# Mutations in a nanobody against hydroxymyristoyl-ACP dehydratase

The target, hydroxymyristoyl-ACP dehydratase from *Turicimonas*: MNSLIPADVAVIEKTENSIVLEFVLAPTLLWFKGHFPVQPILPGVAQLDWVTRFARAYGLCERTVKNIRQIKFTVPMIPRDLIRLHLSFDEKYLSFTYKSFKNNEWITVSQGKVS

The starting nanobody, numbered sequentially along the chain: QVQLQESGGGLVAAGGSLRLSCAASGNTFGILAMGWYRQAPGKERELVASIFLADDTDYADSVKGRFTISRDNAKNTVYLAMASLKPEDTAVYYCAAQTLEYFLGTIDEDDEYDYWGQGTQVTVSS

Backbone model:
Amino acid sequence: MNSLIPADVAVIEKTENSIVLEFVLAPTLLWFKGHFPVQPILPGVAQLDWVTRFARAYGLCERTVKNIRQIKFTVPMIPRDLIRLHLSFDEKYLSFTYKSFKNNEWITVSQGKVS
Amino acid sequence: QVQLQESGGGLVAAGGSLRLSCAASGNTFGILAMGWYRQAPGKERELVASIFLADDTDYADSVKGRFTISRDNAKNTVYLAMASLKPEDTAVYYCAAQTLEYFLGTIDEDDEYDYWGQGTQVTVSS
């Protein structure tokens, strides 16, 4: 059992150079323990770790990520959030956008590039 | 806001093995990368091994195949398993961490390590 990575990930869309994944943030994710006791929030590092792992797992980008660019965290990601992760690769940058479903719409909660 | 504590150093015969540990404490949820550096007397500090996102690793050429870096995120601890040790591996070994701690705002890349441990001596006798 791996409590560090989302389970039950669904592929919503996939193209040659992009993918959209959907999953719910399980309250049991280890990233929520102690961060923070009053209100669990998904750390930025977990968000970046998943970008790298999912891009590799779904064949979008195989290389080691060593640099991060223009990362913006806009809205905290919390337990039970319904998340879509949009990934695209242009041979140099792996771009990501996390969206959460709130108030009947998908809102951007973080975005950036890694290389 | 992150403290690093190395352990596991000591005196070992050539050909032997040691495992270094680096425990991180404080605000550890922002750690992007951890690494091991070493400094022998009269020499500049050099990168030995690093571990980054998705457990991706990198090694100095001089230690490839002999040293292994690994991480236990549940314990916020990074390890350096050192095998087939040589006298030239004698040095003070330092743990270092690179952090990212924003909930809101824009962050560009930073390839510098922000936090350093006190160091642990490894001595390999011939």
């Amino acid at each position: 059992m791996n409590s560090l990575i989302p389970a039950d990930v669904a592929v919503i869309e996939k193209t040659e150079n992009s993918i959209v994944l959907e999953f719910v943030l399980a309250p049991t994710l280890l990233w929520f323990k102690g961060h923070f006791p009053v209100q669990p929030i998904l750390p930025g590092v977990a968000q970046l770790d998943w970008v790298t792992r999912f891009a590799r797992a779904y064949g979008l980008c195989e290389r080691t990520v060593k640099n991060i660019r223009q990362i913006k965290f806009t809205v905290p990601m919390i337990p039970r959030d319904l998340i879509r992760l949009h990934l695209s690769f242009d041979e140099k940058y792996l771009s990501f956008t996390y969206k959460s479903f709130k108030n009947n719409e998908w809102i951007t909660v973080s975005q950036g590039k890694v290389s | 806001q992150v403290q690093l504590q190395e352990s596991g150093g000591g005196l070992v015969a050539a050909g032997g093995s040691l495992r270094l540990s680096c425990a991180a404490s404080g605000n550890t949820f922002g750690i992007l990368a951890m690494g091991w550096y070493r400094q022998a007397p009269g020499k500049e500090r050099e990168l030995v091994a690093s571990i980054f996102l998705a457990d991706d690793t990198d090694y100095a050429d001089s230690v490839k195949g002999r040293f292994t870096i690994s991480r236990d995120n549940a314990k916020n601890t990074v390890y350096l398993a050192m095998a087939s040790l040589k006298p030239e591996d004698t040095a003070v070994y330092y743990c270092a961490a690179q952090t990212l701690e924003y909930f809101l705002g824009t962050i560009d890349e930073d390839d510098e390590y922000d936090y350093w441990g006190q160091g642990t001596q490894v001595t390999v006798s011939s």

Nothing here is measured: all structures and effects on binding are computational predictions.

## D56N

This CDR2 mutation is predicted to be tolerated, and the starting design remains the incumbent. Asp56 forms a salt bridge with the target's Arg56 and rests against its Thr64. Asn56 keeps both partners, reaching the arginine through a hydrogen bond, so the charge appears dispensable.

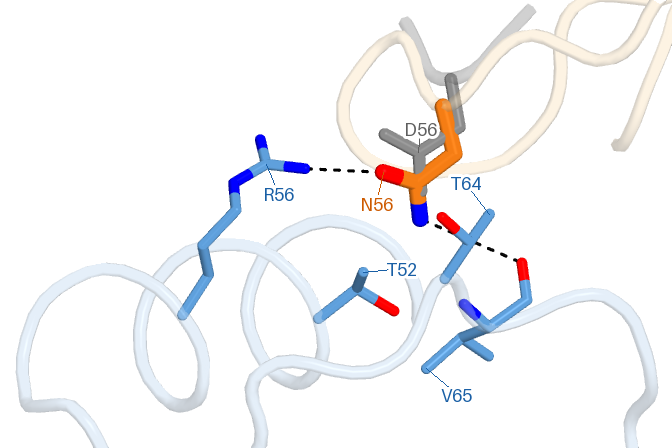
D56N near the target's Thr52, Arg56, Thr64 and Val65, with the old side chain gray, the new one orange and target residues blue. Dashes in these pictures mark polar contacts in a single prediction; the discussion ignores those that don't recur across predictions.

## L104F

In CDR3, L104F is expected neither to help nor to hurt, and is not kept. Leu104 lies against the target's Thr74, whereas the aromatic ring covers the loop from Phe73 to Pro76. The position has room for bulk, but broader contact brings no evident benefit.

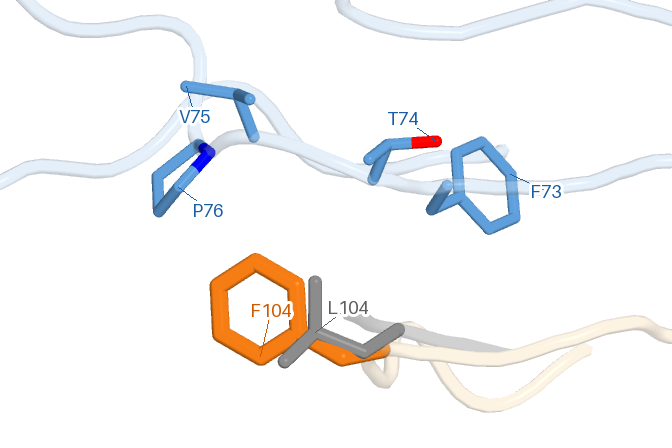
L104F beside the target's Phe73, Thr74, Val75 and Pro76.

## I31Q

The CDR1 mutation I31Q is predicted to be damaging and is dropped. Both side chains only graze the target's Val45, and the binder's Asp56 even gains a hydrogen bond to the target's Thr64. The contacts do not explain the loss.

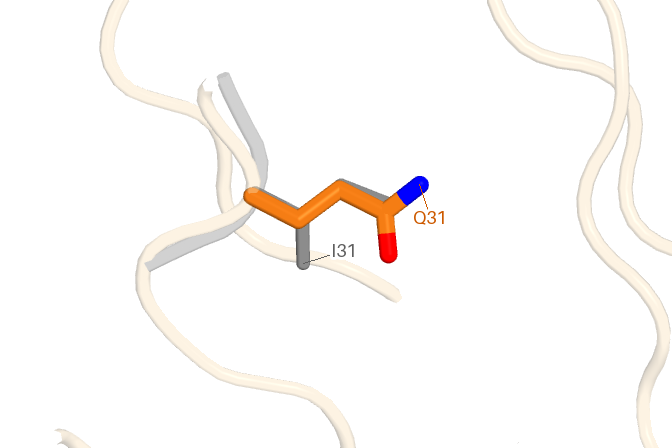
I31Q, with no target residue near enough to draw.

## A54W

Tryptophan at CDR2 position 54 is expected to hurt, so the incumbent stands. Ala54 sits against Thr52 and Arg53 of a target helix, while its backbone hydrogen-bonds to the target's Asp49. The variant has no reliable modelled placement, which suggests that an indole ring is too large for this close approach.

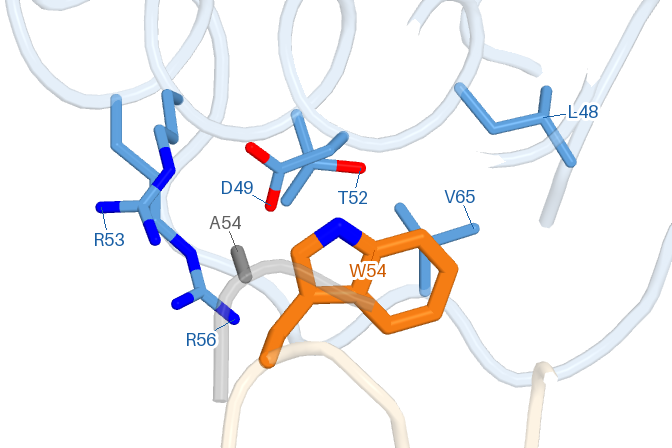
A54W among the target's Asp49, Thr52, Arg53 and Arg56.

## L53G

Removing the neighbouring CDR2 side chain is predicted to be severely damaging, and the variant is discarded. Leu53 lies against the target's Leu48 and Asp49; with glycine, the model finds no convincing binding arrangement. Lost hydrophobic packing is a likely cause, perhaps compounded by a more flexible loop.

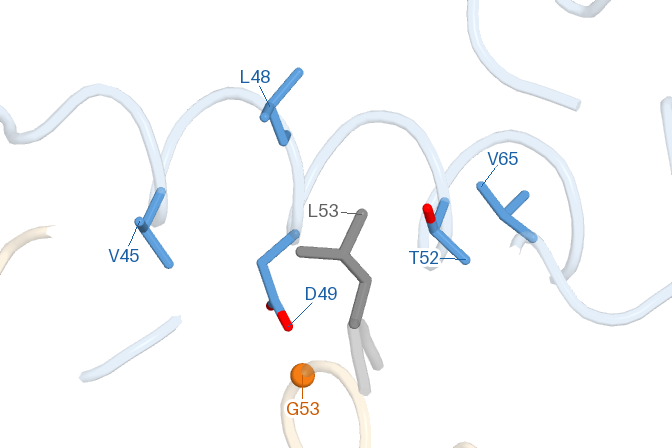
L53G, overlaid on the earlier design's pose, near the target's Val45, Leu48, Asp49 and Thr52.

## L32R, L104F and E109S

Together these mutations are predicted to be tolerated, and none is carried forward here. In CDR1, Leu32 contacts the target's Val45 and Ile68, while Arg32 retains only Ile68, presumably through its aliphatic stem. In CDR3, Phe104 extends from the target's Thr74 to Phe73 and Pro76. Ser109 preserves the backbone hydrogen bond of Glu109 to the target's Ile68 and also nestles against that residue. The binder's Gly105, however, loses its backbone bond to the target's Phe73, so gains and losses may cancel.

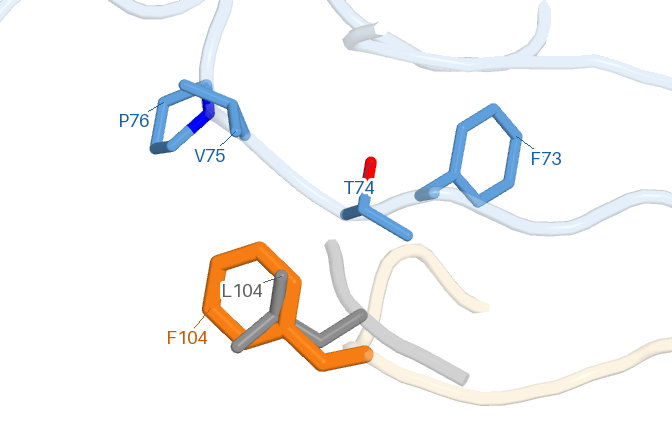
L104F in this combination, beside the target's Phe73 to Pro76.

## L32V, A54G and T106V

This combination is expected to hurt badly and is set aside. In the incumbent, Leu32 meets the target's Val45 and Ile68, Ala54 meets its Asp49, Thr52 and Arg53, and Thr106 in CDR3 meets its Gln70. The variant cannot be placed with confidence. Shortening two packing side chains may contribute, but the three effects cannot be separated.

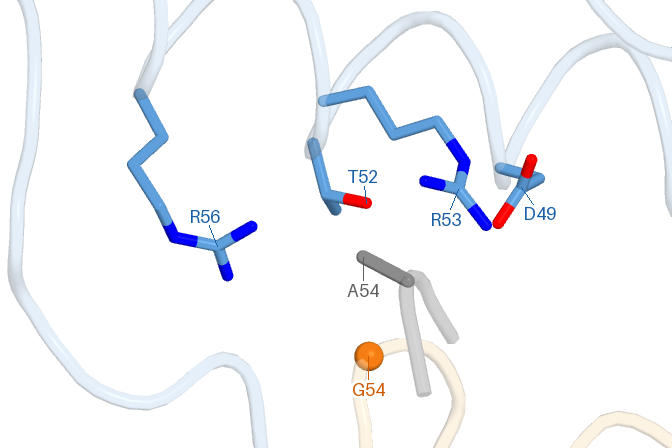
A54G facing the target's Asp49, Thr52, Arg53 and Arg56.

## F29G, A54Y and E109F

These three are predicted to be highly damaging, leaving the incumbent in place. F29G removes the CDR1 ring that rests on the target's Gly34, His35 and Pro43. A54Y puts bulk against the target helix, and E109F adds a ring where the binder's backbone bonds to the target's Ile68. No dependable complex emerges. Crowding at position 54 would agree with A54W, though any of the mutations could contribute.

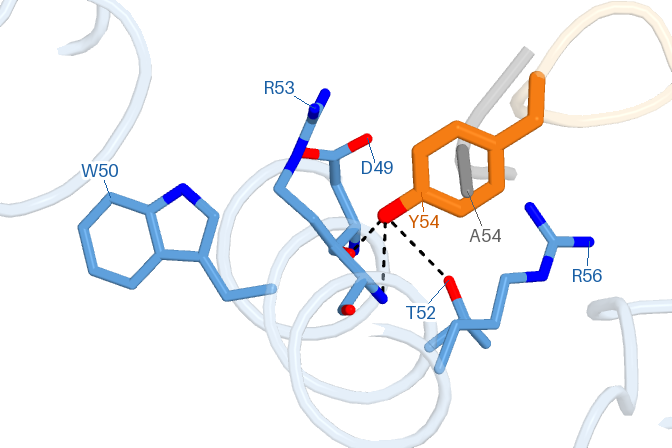
A54Y near the target's Asp49, Trp50, Thr52, Arg53 and Arg56.

## F29Y, L100I and T106V

Although chemically conservative, this set is expected to hurt and is not adopted. Tyr29 keeps the target's His35 and Pro43 but exchanges Gly34 for Trp31. CDR3 position 100 stays marginal with either side chain, and Val106 gives up the target's Gln70, merely brushing its Ile71. The binder's Tyr102 also leaves the target's Phe73, and its Ile107 loses a backbone bond to the target's Gln70. A loosened CDR3 may account for the decline, but no single mutation can be blamed.

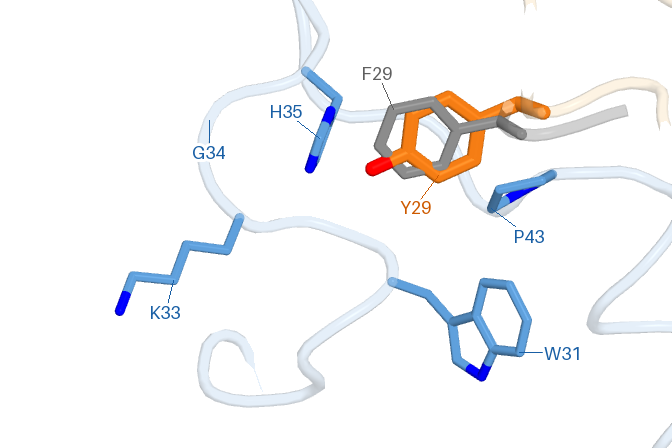
F29Y beside the target's Trp31, Gly34, His35 and Pro43.

## L53S

Serine at position 53 is predicted to be severely damaging and is rejected. The packing of Leu53 against the target's Leu48 and Asp49 gives way to an unresolved binding arrangement. Because serine fares like glycine without being as flexible, the missing hydrophobic side chain is the likelier explanation for both.

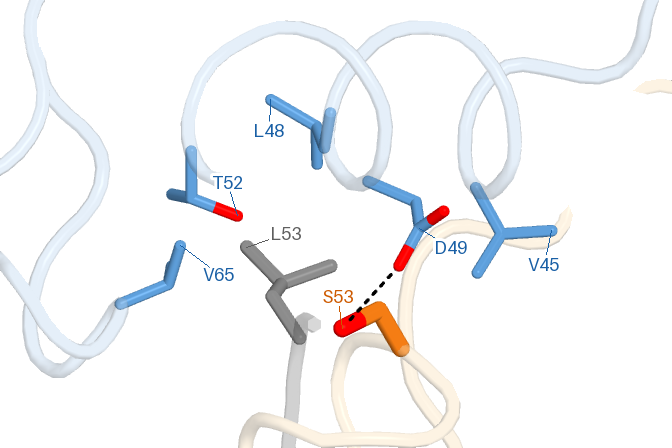
L53S near the target's Val45, Leu48, Asp49 and Thr52.

## F29L, L53F and L104H

The variant carrying these mutations is expected to hurt binding greatly, and the incumbent stays. It alters the binder's contacts with the target's Gly34, His35 and Pro43 (position 29), Leu48 and Asp49 (position 53), and Thr74 (position 104), and yields no trustworthy placement. Position 53 may need leucine's shape as well as its hydrophobicity, but the accompanying mutations leave this uncertain.

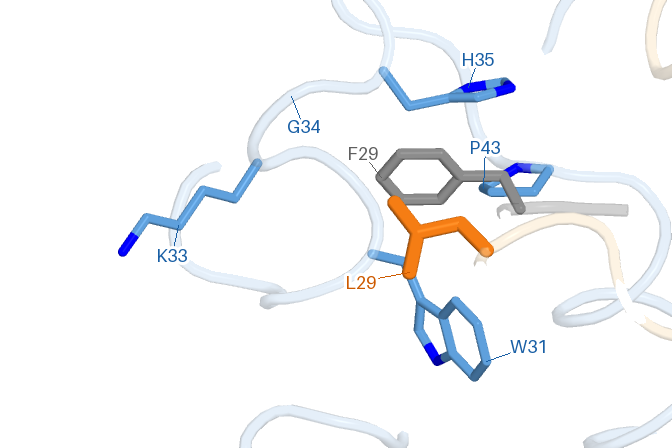
F29L near the target's Trp31, Gly34, His35 and Pro43.

## Q98R

At the base of CDR3, Q98R is predicted to be advantageous, and this variant becomes the incumbent. Gln98 has no persistent target contact, whereas the longer arginine hydrogen-bonds to the backbone of the target's Lys66. The binder's Leu104 also gains the target's Pro76, while its Phe29 and Thr106 lose the target's Gly34 and Gln70, respectively. The new bond plausibly drives the gain, since a guanidinium group is a good donor to a backbone carbonyl, even that of a positively charged residue.

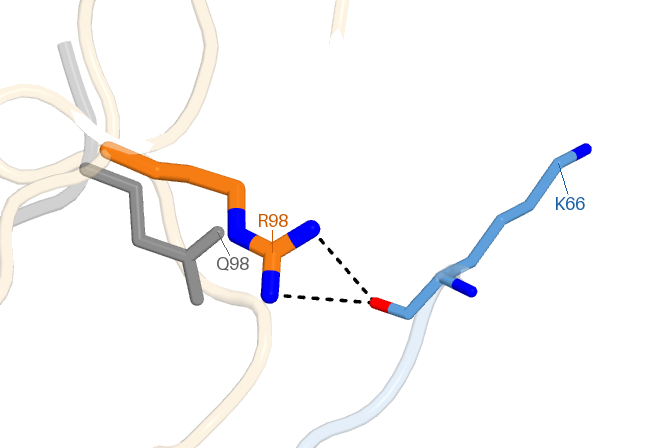
Q98R with the target's Lys66.

## G30S, I107V and E109S

Added to Q98R, these mutations are expected to help, and all three enter the incumbent. Ser30 in CDR1, like glycine, scarcely reaches the target's Val45. Val107 in CDR3 keeps the isoleucine's backbone bond to the target's Ile71 and its packing against Phe73. In the Q98R background, Glu109 only skims the target's Ile68 and Arg69; Ser109 restores the backbone bond to Ile68. The binder's Asp56 also gains a hydrogen bond to the target's Thr64. Better backbone pairing may explain the improvement, but E109S is never tested alone, and its earlier combination gives no gain.

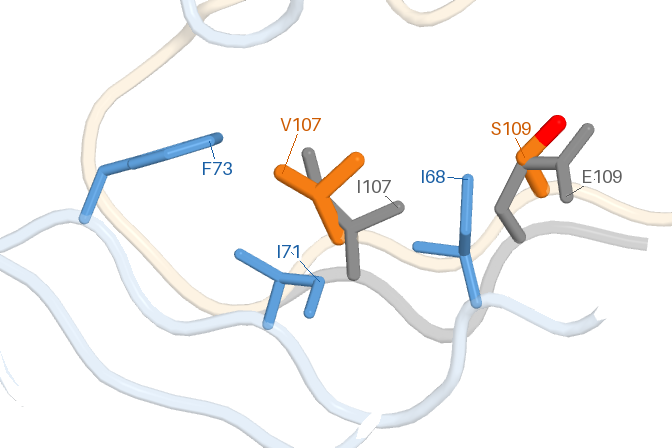
I107V and E109S alongside the target's Ile68, Ile71 and Phe73.

## M34V

M34V, in CDR1, is predicted to be tolerated but does not displace the incumbent. Neither methionine nor valine makes lasting contact with the target, consistent with the unchanged outcome.

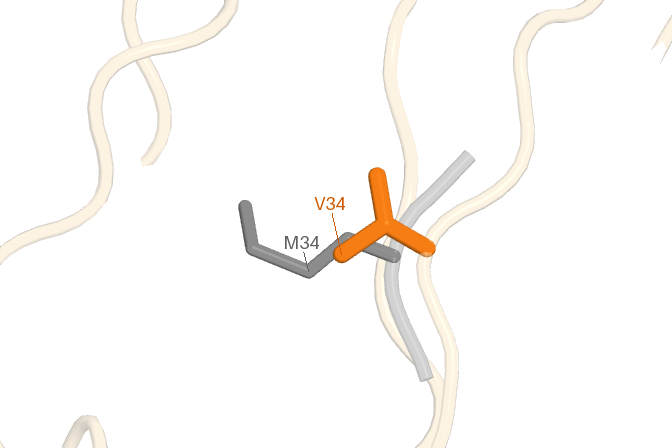
M34V, with no target residue within drawing range.

## L32V

On its own, L32V is expected to hurt, so leucine is retained. Leu32 spans the target's Val45 and Ile68, while the shorter valine only grazes Val45. The binder's Leu100 picks up Ile68, apparently without compensating. Reach seems to matter here, which also fits the long Arg32 keeping Ile68 in a tolerated combination.

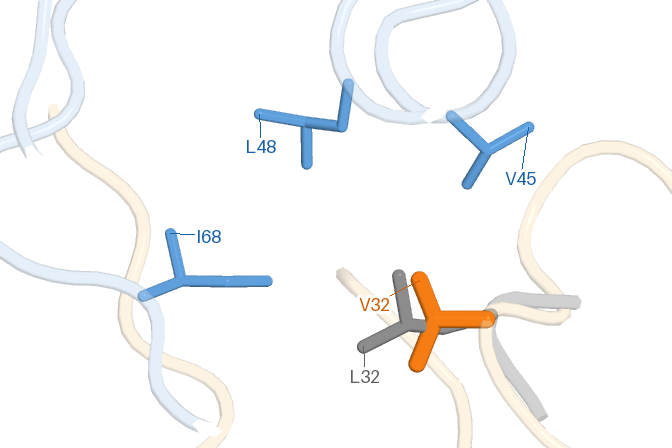
L32V near the target's Val45, Leu48 and Ile68.

## The resulting design and the target's preferences

The best design carries G30S, Q98R, I107V and E109S: QVQLQESGGGLVAAGGSLRLSCAASGNTFSILAMGWYRQAPGKERELVASIFLADDTDYADSVKGRFTISRDNAKNTVYLAMASLKPEDTAVYYCAARTLEYFLGTVDSDDEYDYWGQGTQVTVSS

It is predicted to be strongly advantageous relative to the start, although confidence in its modelled interface is only moderate.

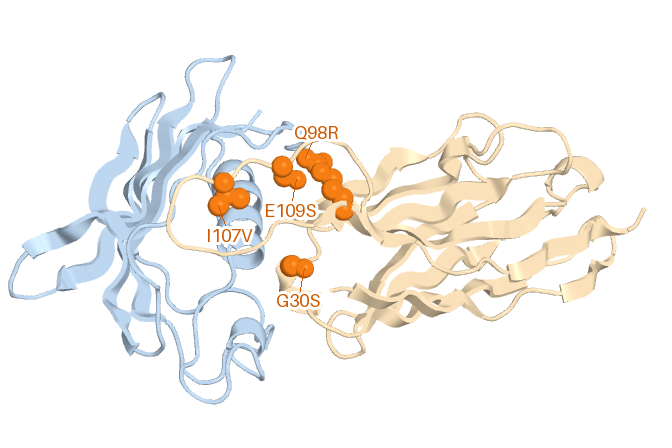
The final complex, with the target pale blue, the binder pale orange and the mutated side chains as orange spheres.

Against the target's helices, the predictions favor leucine at binder position 53, packed on the target's Leu48 and Asp49, and a compact alanine at 54. Binder position 32 needs enough length to reach the target's Ile68, with leucine also covering Val45. The binder's Asp55, Asp56 and Asp58 pair with the target's Arg53, Arg56 and Lys66, though a neutral hydrogen-bonding side chain suffices at 56. The binder's Phe29 rests on the target's His35 and Pro43, but its role is never isolated.

In CDR3, the predictions favor arginine at 98, bonded to the backbone of the target's Lys66, and main-chain pairing of the binder's Gly105, Val107 and Ser109 with the target's Phe73, Ile71 and Ile68. Position 104 accepts leucine or phenylalanine. The mutations to avoid are those that put glycine or serine at 53, a large aromatic at 54, valine at 32 or glutamine at 31.